# Nanobody variants against a gamma-glutamylcyclotransferase family protein

The target is a gamma-glutamylcyclotransferase family protein from Cyanophyceae.

Target sequence: MQPTTVVFVYGSLLRGGQYHSLLQGAEFLGTDSLNHIDLYSLGPYPMAVRGRNRLYGECYRIPLSLLPRLDELEDHPRVYERQWVQLDSGTFAWVYLGRPEQVQGCSLIPSGRWLVRDQSGA

Starting nanobody, numbered sequentially along the chain: QVQLQESGGGLVQAGGSLRLSCTTSGFTLDIIYVSWFRQAPGEEREFVGRINVLLGSTRYADSVKGRFTISRDNAKNTFYLQMNSLKTEDTAVYYCAALNVLGTSTYWGQGTQVTVSS

All structures and effects on binding described here are computed predictions, not measurements.

## Design 1: L102P

In the starting nanobody, the current lead, CDR3 residue L102 rests against target L22 and makes a backbone hydrogen bond with target R69. How would binding shift if the binder took on L102P?

Prediction: It would likely weaken. No reliable binding pose emerges. Proline lacks an amide hydrogen and restricts the backbone, so it may disrupt the loop's approach to R69.

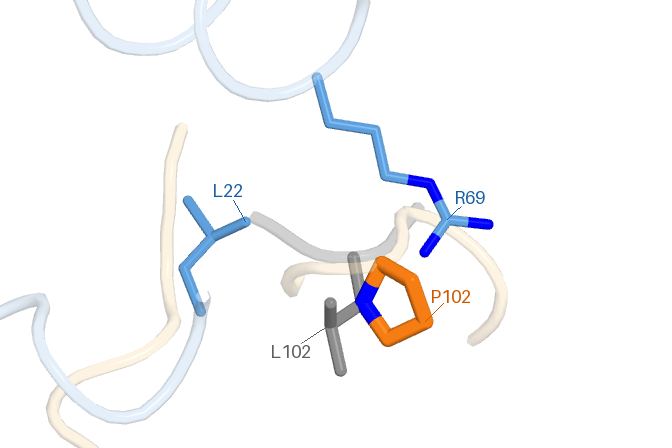
L102P beside target L22 and R69, with the old side chain gray, the new one orange and the target's residues blue. Dashes in these pictures mark polar contacts in a single prediction; only those that persist from model to model count as bonds in the text.

## Design 2: T58V

Binder T58, in CDR2, forms a backbone hydrogen bond with target R78. Can the T58V variant out-bind the current lead?

Prediction: No, it is expected to fall short, and its placement is uncertain. Valine has nearly the shape of threonine, which suggests that the lost hydroxyl matters here.

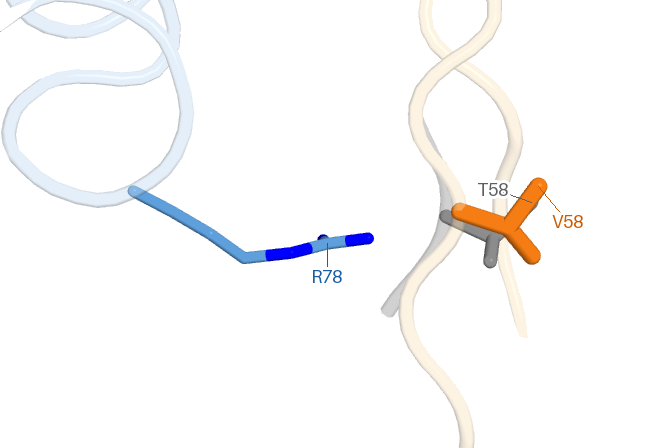
T58V shown with target R78.

## Design 3: L54I

CDR2 residue L54 lies against the rings of target Y19 and Y45. Does L54I compromise binding relative to the current lead?

Prediction: Yes, modelled binding suffers, and the complex has no dependable arrangement. Isoleucine is similarly hydrophobic but branches nearer the backbone, so it may fit these rings less well.

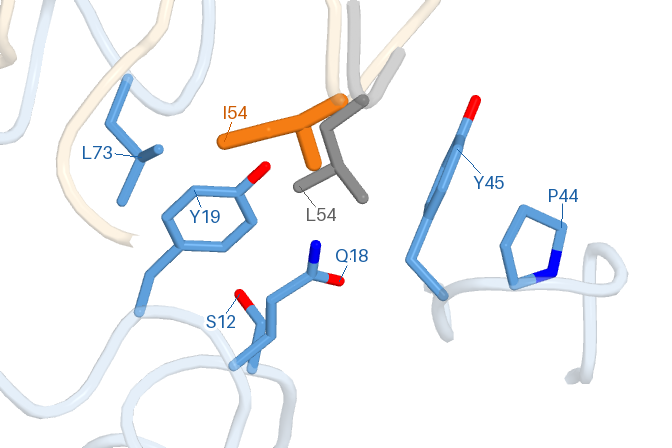
L54I among target residues including Y19, P44 and Y45.

## Design 4: Y33F

In CDR1, Y33 hydrogen-bonds to the backbone of target E72. Is the Y33F variant a weaker or stronger partner for the target?

Prediction: Much stronger, it appears, and it becomes the current lead. F33 packs against E72, while binder R50 gains a salt bridge to that same residue. Binder L54 now reaches target P44, and binder V101 adds a backbone hydrogen bond with target R69. Removing the hydroxyl may let the surfaces settle into a fit worth more than the lost bond.

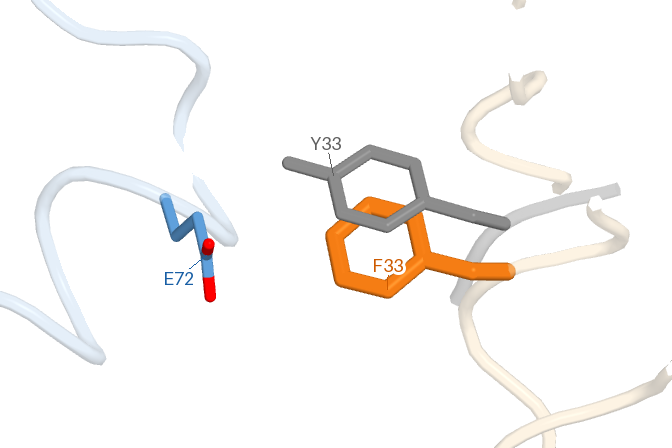
Y33F next to target E72.

## Design 5: L55A

CDR2 residue L55 nestles among target Y45, E74, V79 and Y80. How does the L55A variant fare against the current lead, which now carries Y33F?

Prediction: It fares far worse, with no credible pose. Alanine is probably too short to fill this largely hydrophobic hollow.

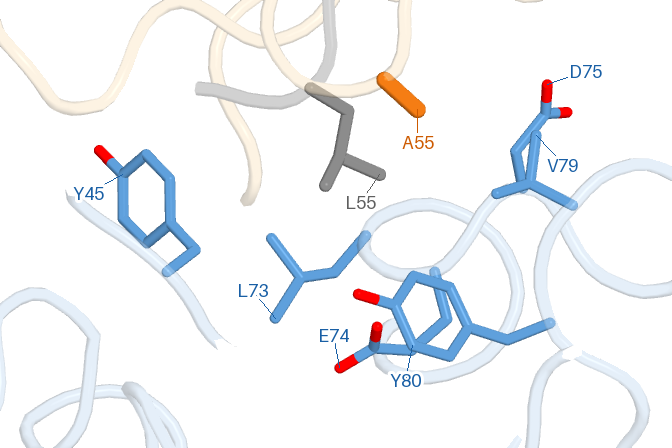
L55A with nearby target residues, including Y45, E74, V79 and Y80.

## Design 6: N52M

Binder N52, in CDR2, hydrogen-bonds to the backbone of target L73. What is the effect of N52M on binding?

Prediction: Negative, and strongly so. The variant cannot be placed with confidence. Methionine is longer and lacks asparagine's amide, so it would probably leave a polar backbone group on the target without its partner.

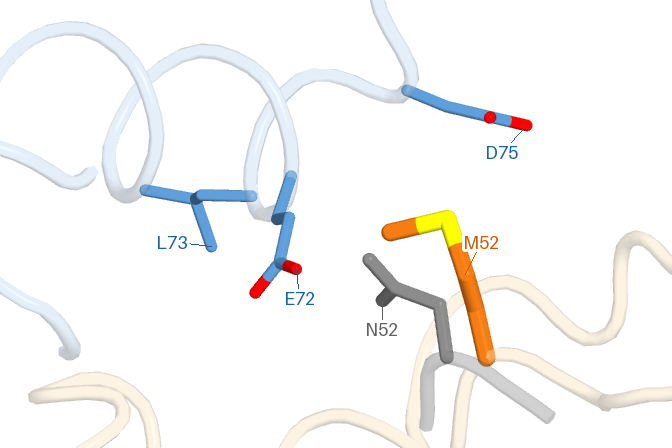
N52M alongside target E72, L73 and D75.

## Design 7: I32R

CDR1 residue I32 touches target Y19 and L73. How would binding shift if the binder took on I32R?

Prediction: It would likely weaken sharply. No trustworthy pose is available, but a long, charged arginine seems poorly suited to a space lined by tyrosine and leucine.

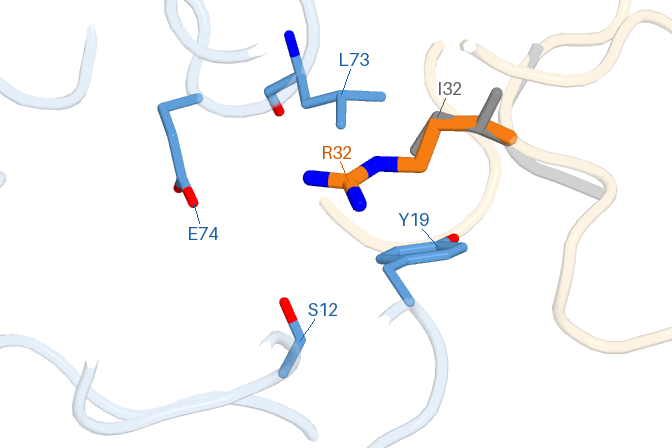
I32R laid onto the earlier design's pose, with target S12, Y19, L73 and E74.

## Design 8: T58W

CDR2 residue T58 meets target R78 through a backbone hydrogen bond. Can the T58W variant out-bind the current lead?

Prediction: No, its computed binding falls short. W58 keeps the bond, so the contacts do not explain the decline. As with valine, losing a small polar side chain may carry a cost.

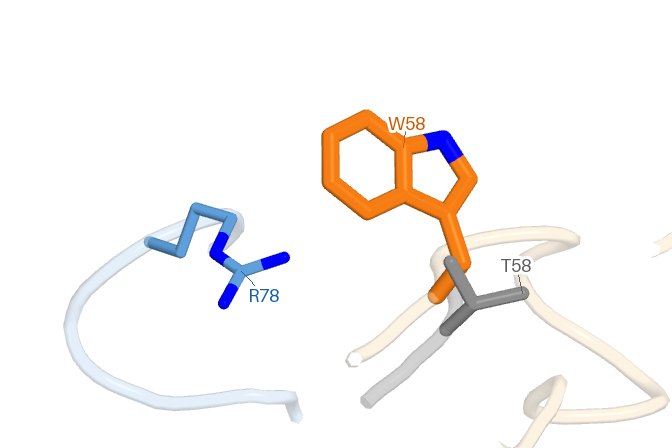
T58W beside target R78.

## Design 9: D30F

Binder D30, in CDR1, only grazes target Q18 and Y19. Does D30F compromise binding relative to the current lead?

Prediction: Yes, severely. F30 finds no lasting contact. Elsewhere, binder I32 parts from target Y19, binder R50 loses its salt bridge to target E72, and binder V101 loses its backbone hydrogen bond with target R69. Aspartate may support a CDR1 shape on which the wider interface depends.

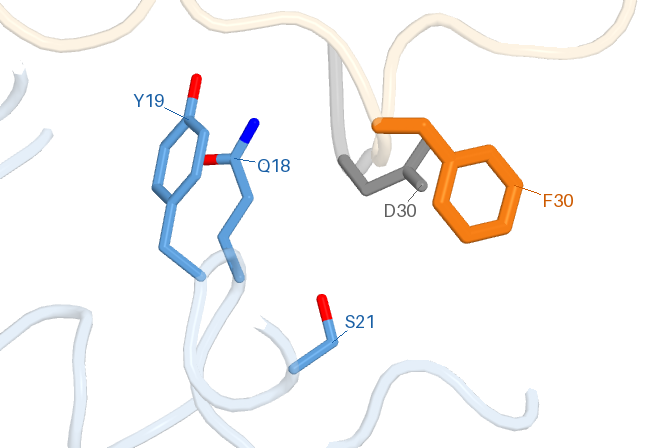
D30F near target Q18, Y19 and S21.

## Design 10: S57D

In CDR2, S57 forms a hydrogen bond with target D75. Is the S57D variant a weaker or stronger partner?

Prediction: Far weaker, it appears, with its position on the target unresolved. The mutation replaces a hydrogen-bond donor with a negative charge, which D75 probably repels.

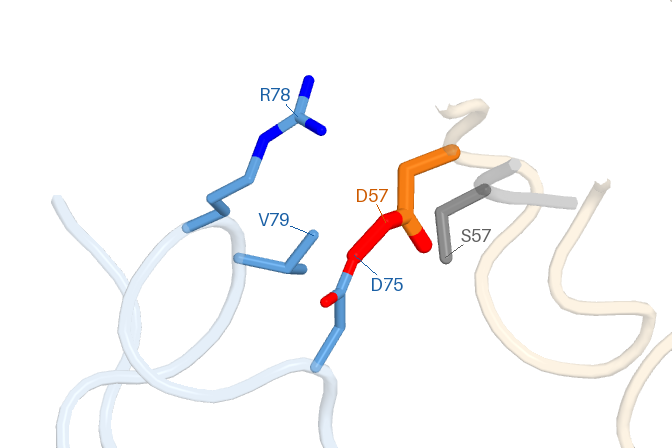
S57D with target D75, R78 and V79.

## Design 11: L54I

With F33 in place, binder L54 contacts target P44 as well as Y19 and Y45. Briefly, how does L54I fare against the current lead in this setting?

Prediction: It fares far worse, again without a reliable pose. Both backgrounds suggest that side-chain shape matters here, beyond hydrophobicity alone.

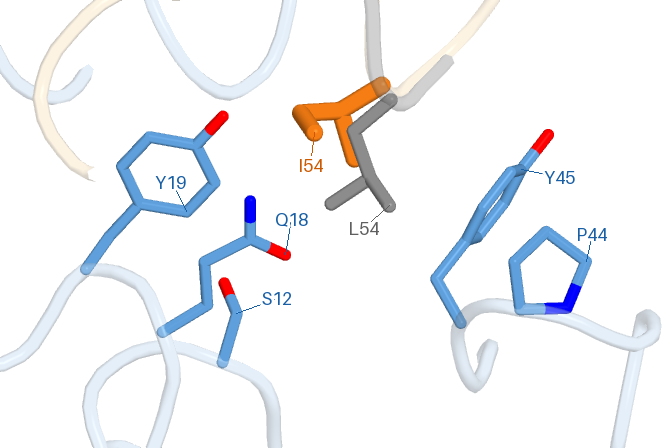
L54I with target S12, Q18, Y19, P44 and Y45.

## Design 12: L29D

CDR1 residue L29 makes a backbone hydrogen bond with target Q18. What is the effect of L29D on binding?

Prediction: Neutral. The two rank about equally, so the current lead keeps L29. D29 makes the same bond, and a contact through the backbone plausibly depends little on this side chain.

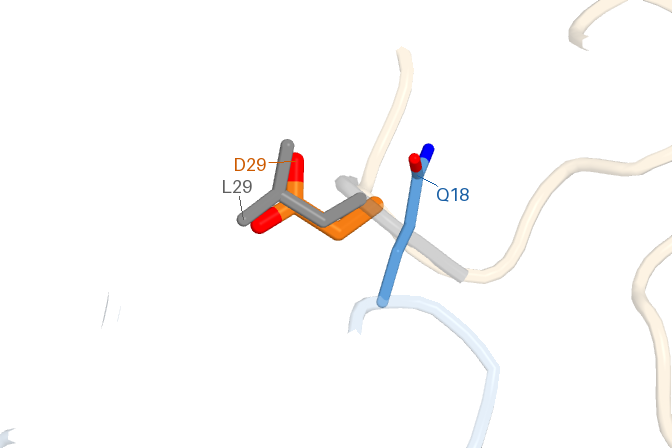
L29D next to target Q18.

## Design 13: L55F

Binder L55 occupies the space bounded by target Y45, E74, V79 and Y80. How would binding shift with L55F?

Prediction: It would likely weaken greatly, and no convincing complex emerges. Phenylalanine is hydrophobic, but its rigid ring may be too bulky. Together with the alanine result, this suggests a site that closely matches leucine.

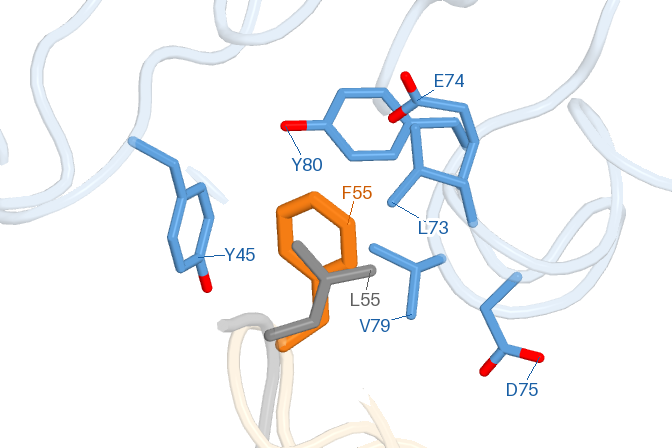
L55F amid target residues including Y45, E74, V79 and Y80.

## Design 14: L55Q

The same CDR2 leucine presents a nonpolar surface to target Y45, E74, V79 and Y80. Can the L55Q variant out-bind the current lead?

Prediction: No, it is expected to fall far short, and its pose is uncertain. Glutamine is close to leucine in size, but burying its polar amide among these residues is probably costly.

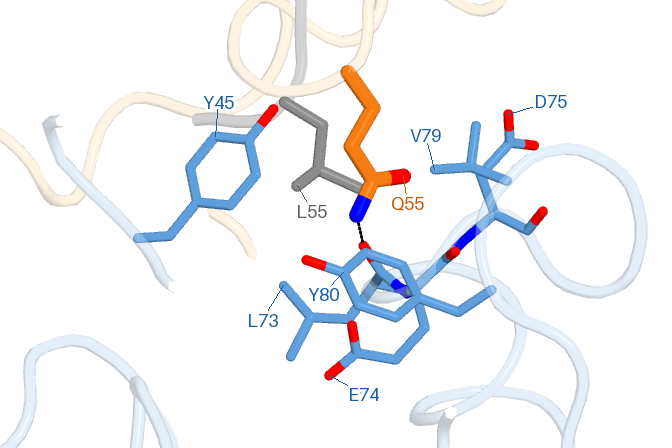
L55Q and its target neighbours, including Y45, V79 and Y80.

## Design 15: L54Y

In CDR2, L54 sits against target Y19, P44 and Y45. Does L54Y compromise binding relative to the current lead?

Prediction: Yes, modelled binding weakens. Y54 hydrogen-bonds to target S12 and packs against S12, Y19, Y45 and L73, while binder L55 gains a backbone hydrogen bond with target Y45. However, the P44 contact disappears, binder L29 loses its bond with target Q18, and binder I32 and V101 no longer rest on target Y19. The larger ring may make its contacts at the expense of the other loops.

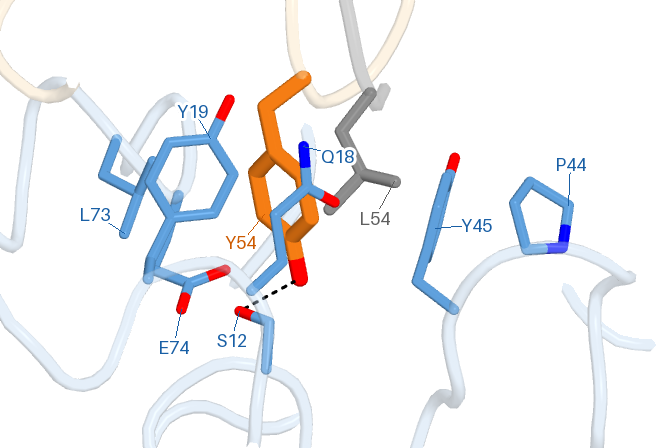
L54Y among target residues including S12, Y19, P44, Y45 and L73.

## Design 16: I32A

Binder I32, in CDR1, leans on target Y19 and L73. Is the I32A variant a weaker or stronger partner?

Prediction: Much stronger, it appears, and I32A joins Y33F in the current lead. A32 still touches Y19 but no longer reaches L73, and binder V101 loses its backbone hydrogen bond with target R69. These contacts do not explain the gain. Relief of crowding is one possibility, consistent with arginine's poor showing here.

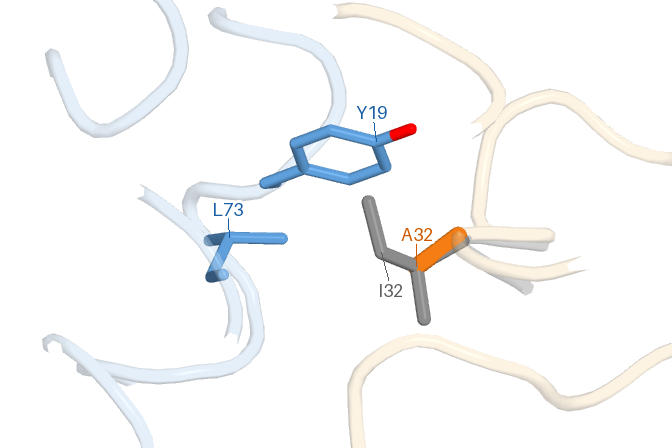
I32A beside target Y19 and L73.

## Design 17: L99E

CDR3 residue L99 has no persistent contact with the target. How does the L99E variant fare against the current lead?

Prediction: It fares better, and the mutation is kept. E99 forms a salt bridge with target R69. Binder N100 and V101 gain backbone hydrogen bonds with R69, while binder L102 loses its own. The negative charge probably helps hold the arginine against this stretch of CDR3.

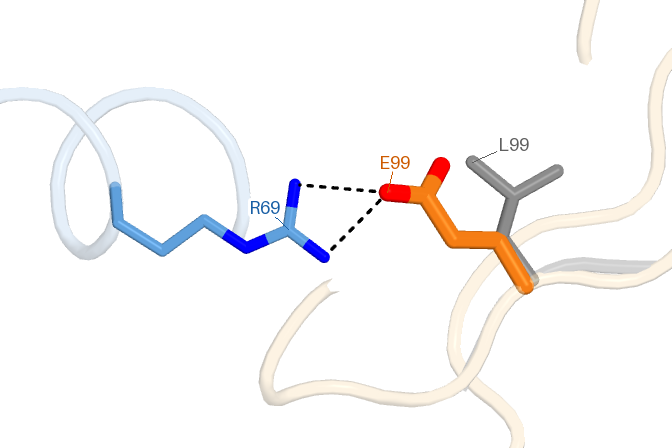
L99E shown with target R69.

## What this target wants from a binder

The best design overall carries I32A, Y33F and L99E. It is predicted to bind far better than the start, and its interface is modelled with confidence.

Final sequence: QVQLQESGGGLVQAGGSLRLSCTTSGFTLDIAFVSWFRQAPGEEREFVGRINVLLGSTRYADSVKGRFTISRDNAKNTFYLQMNSLKTEDTAVYYCAAENVLGTSTYWGQGTQVTVSS

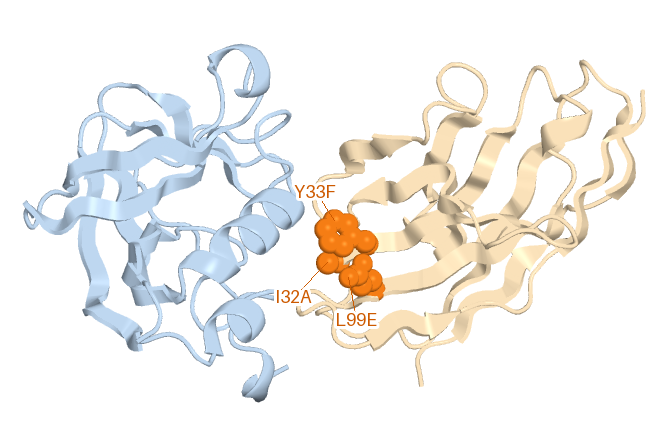
The whole final complex, with the target pale blue, the binder pale orange and the side chains changed by I32A, Y33F and L99E as orange spheres.

In CDR2, the predictions favor leucine at both 54, against target Y19, P44 and Y45, and 55, against target Y45, E74, V79 and Y80. Around them they favor compact polar residues: N52 for the backbone of target L73, S57 for target D75, and T58 beside target R78.

In CDR1, they favor a small alanine at 32 against target Y19, phenylalanine at 33 against target E72, and keeping D30 despite its slight contact. Position 29 accepts leucine or aspartate.

In CDR3, they favor an acidic residue at 99 for target R69, with binder V101 and L102 covering target L22. Binder R50 and R59 form modelled salt bridges with target E72 and D75, respectively, though neither is tested by mutation.

The predictions argue against reshaping either CDR2 leucine, placing a negative charge at 57, putting a large side chain at 32 or proline at 102, and trading the polar residues at 30, 52 or 58 for hydrophobic ones.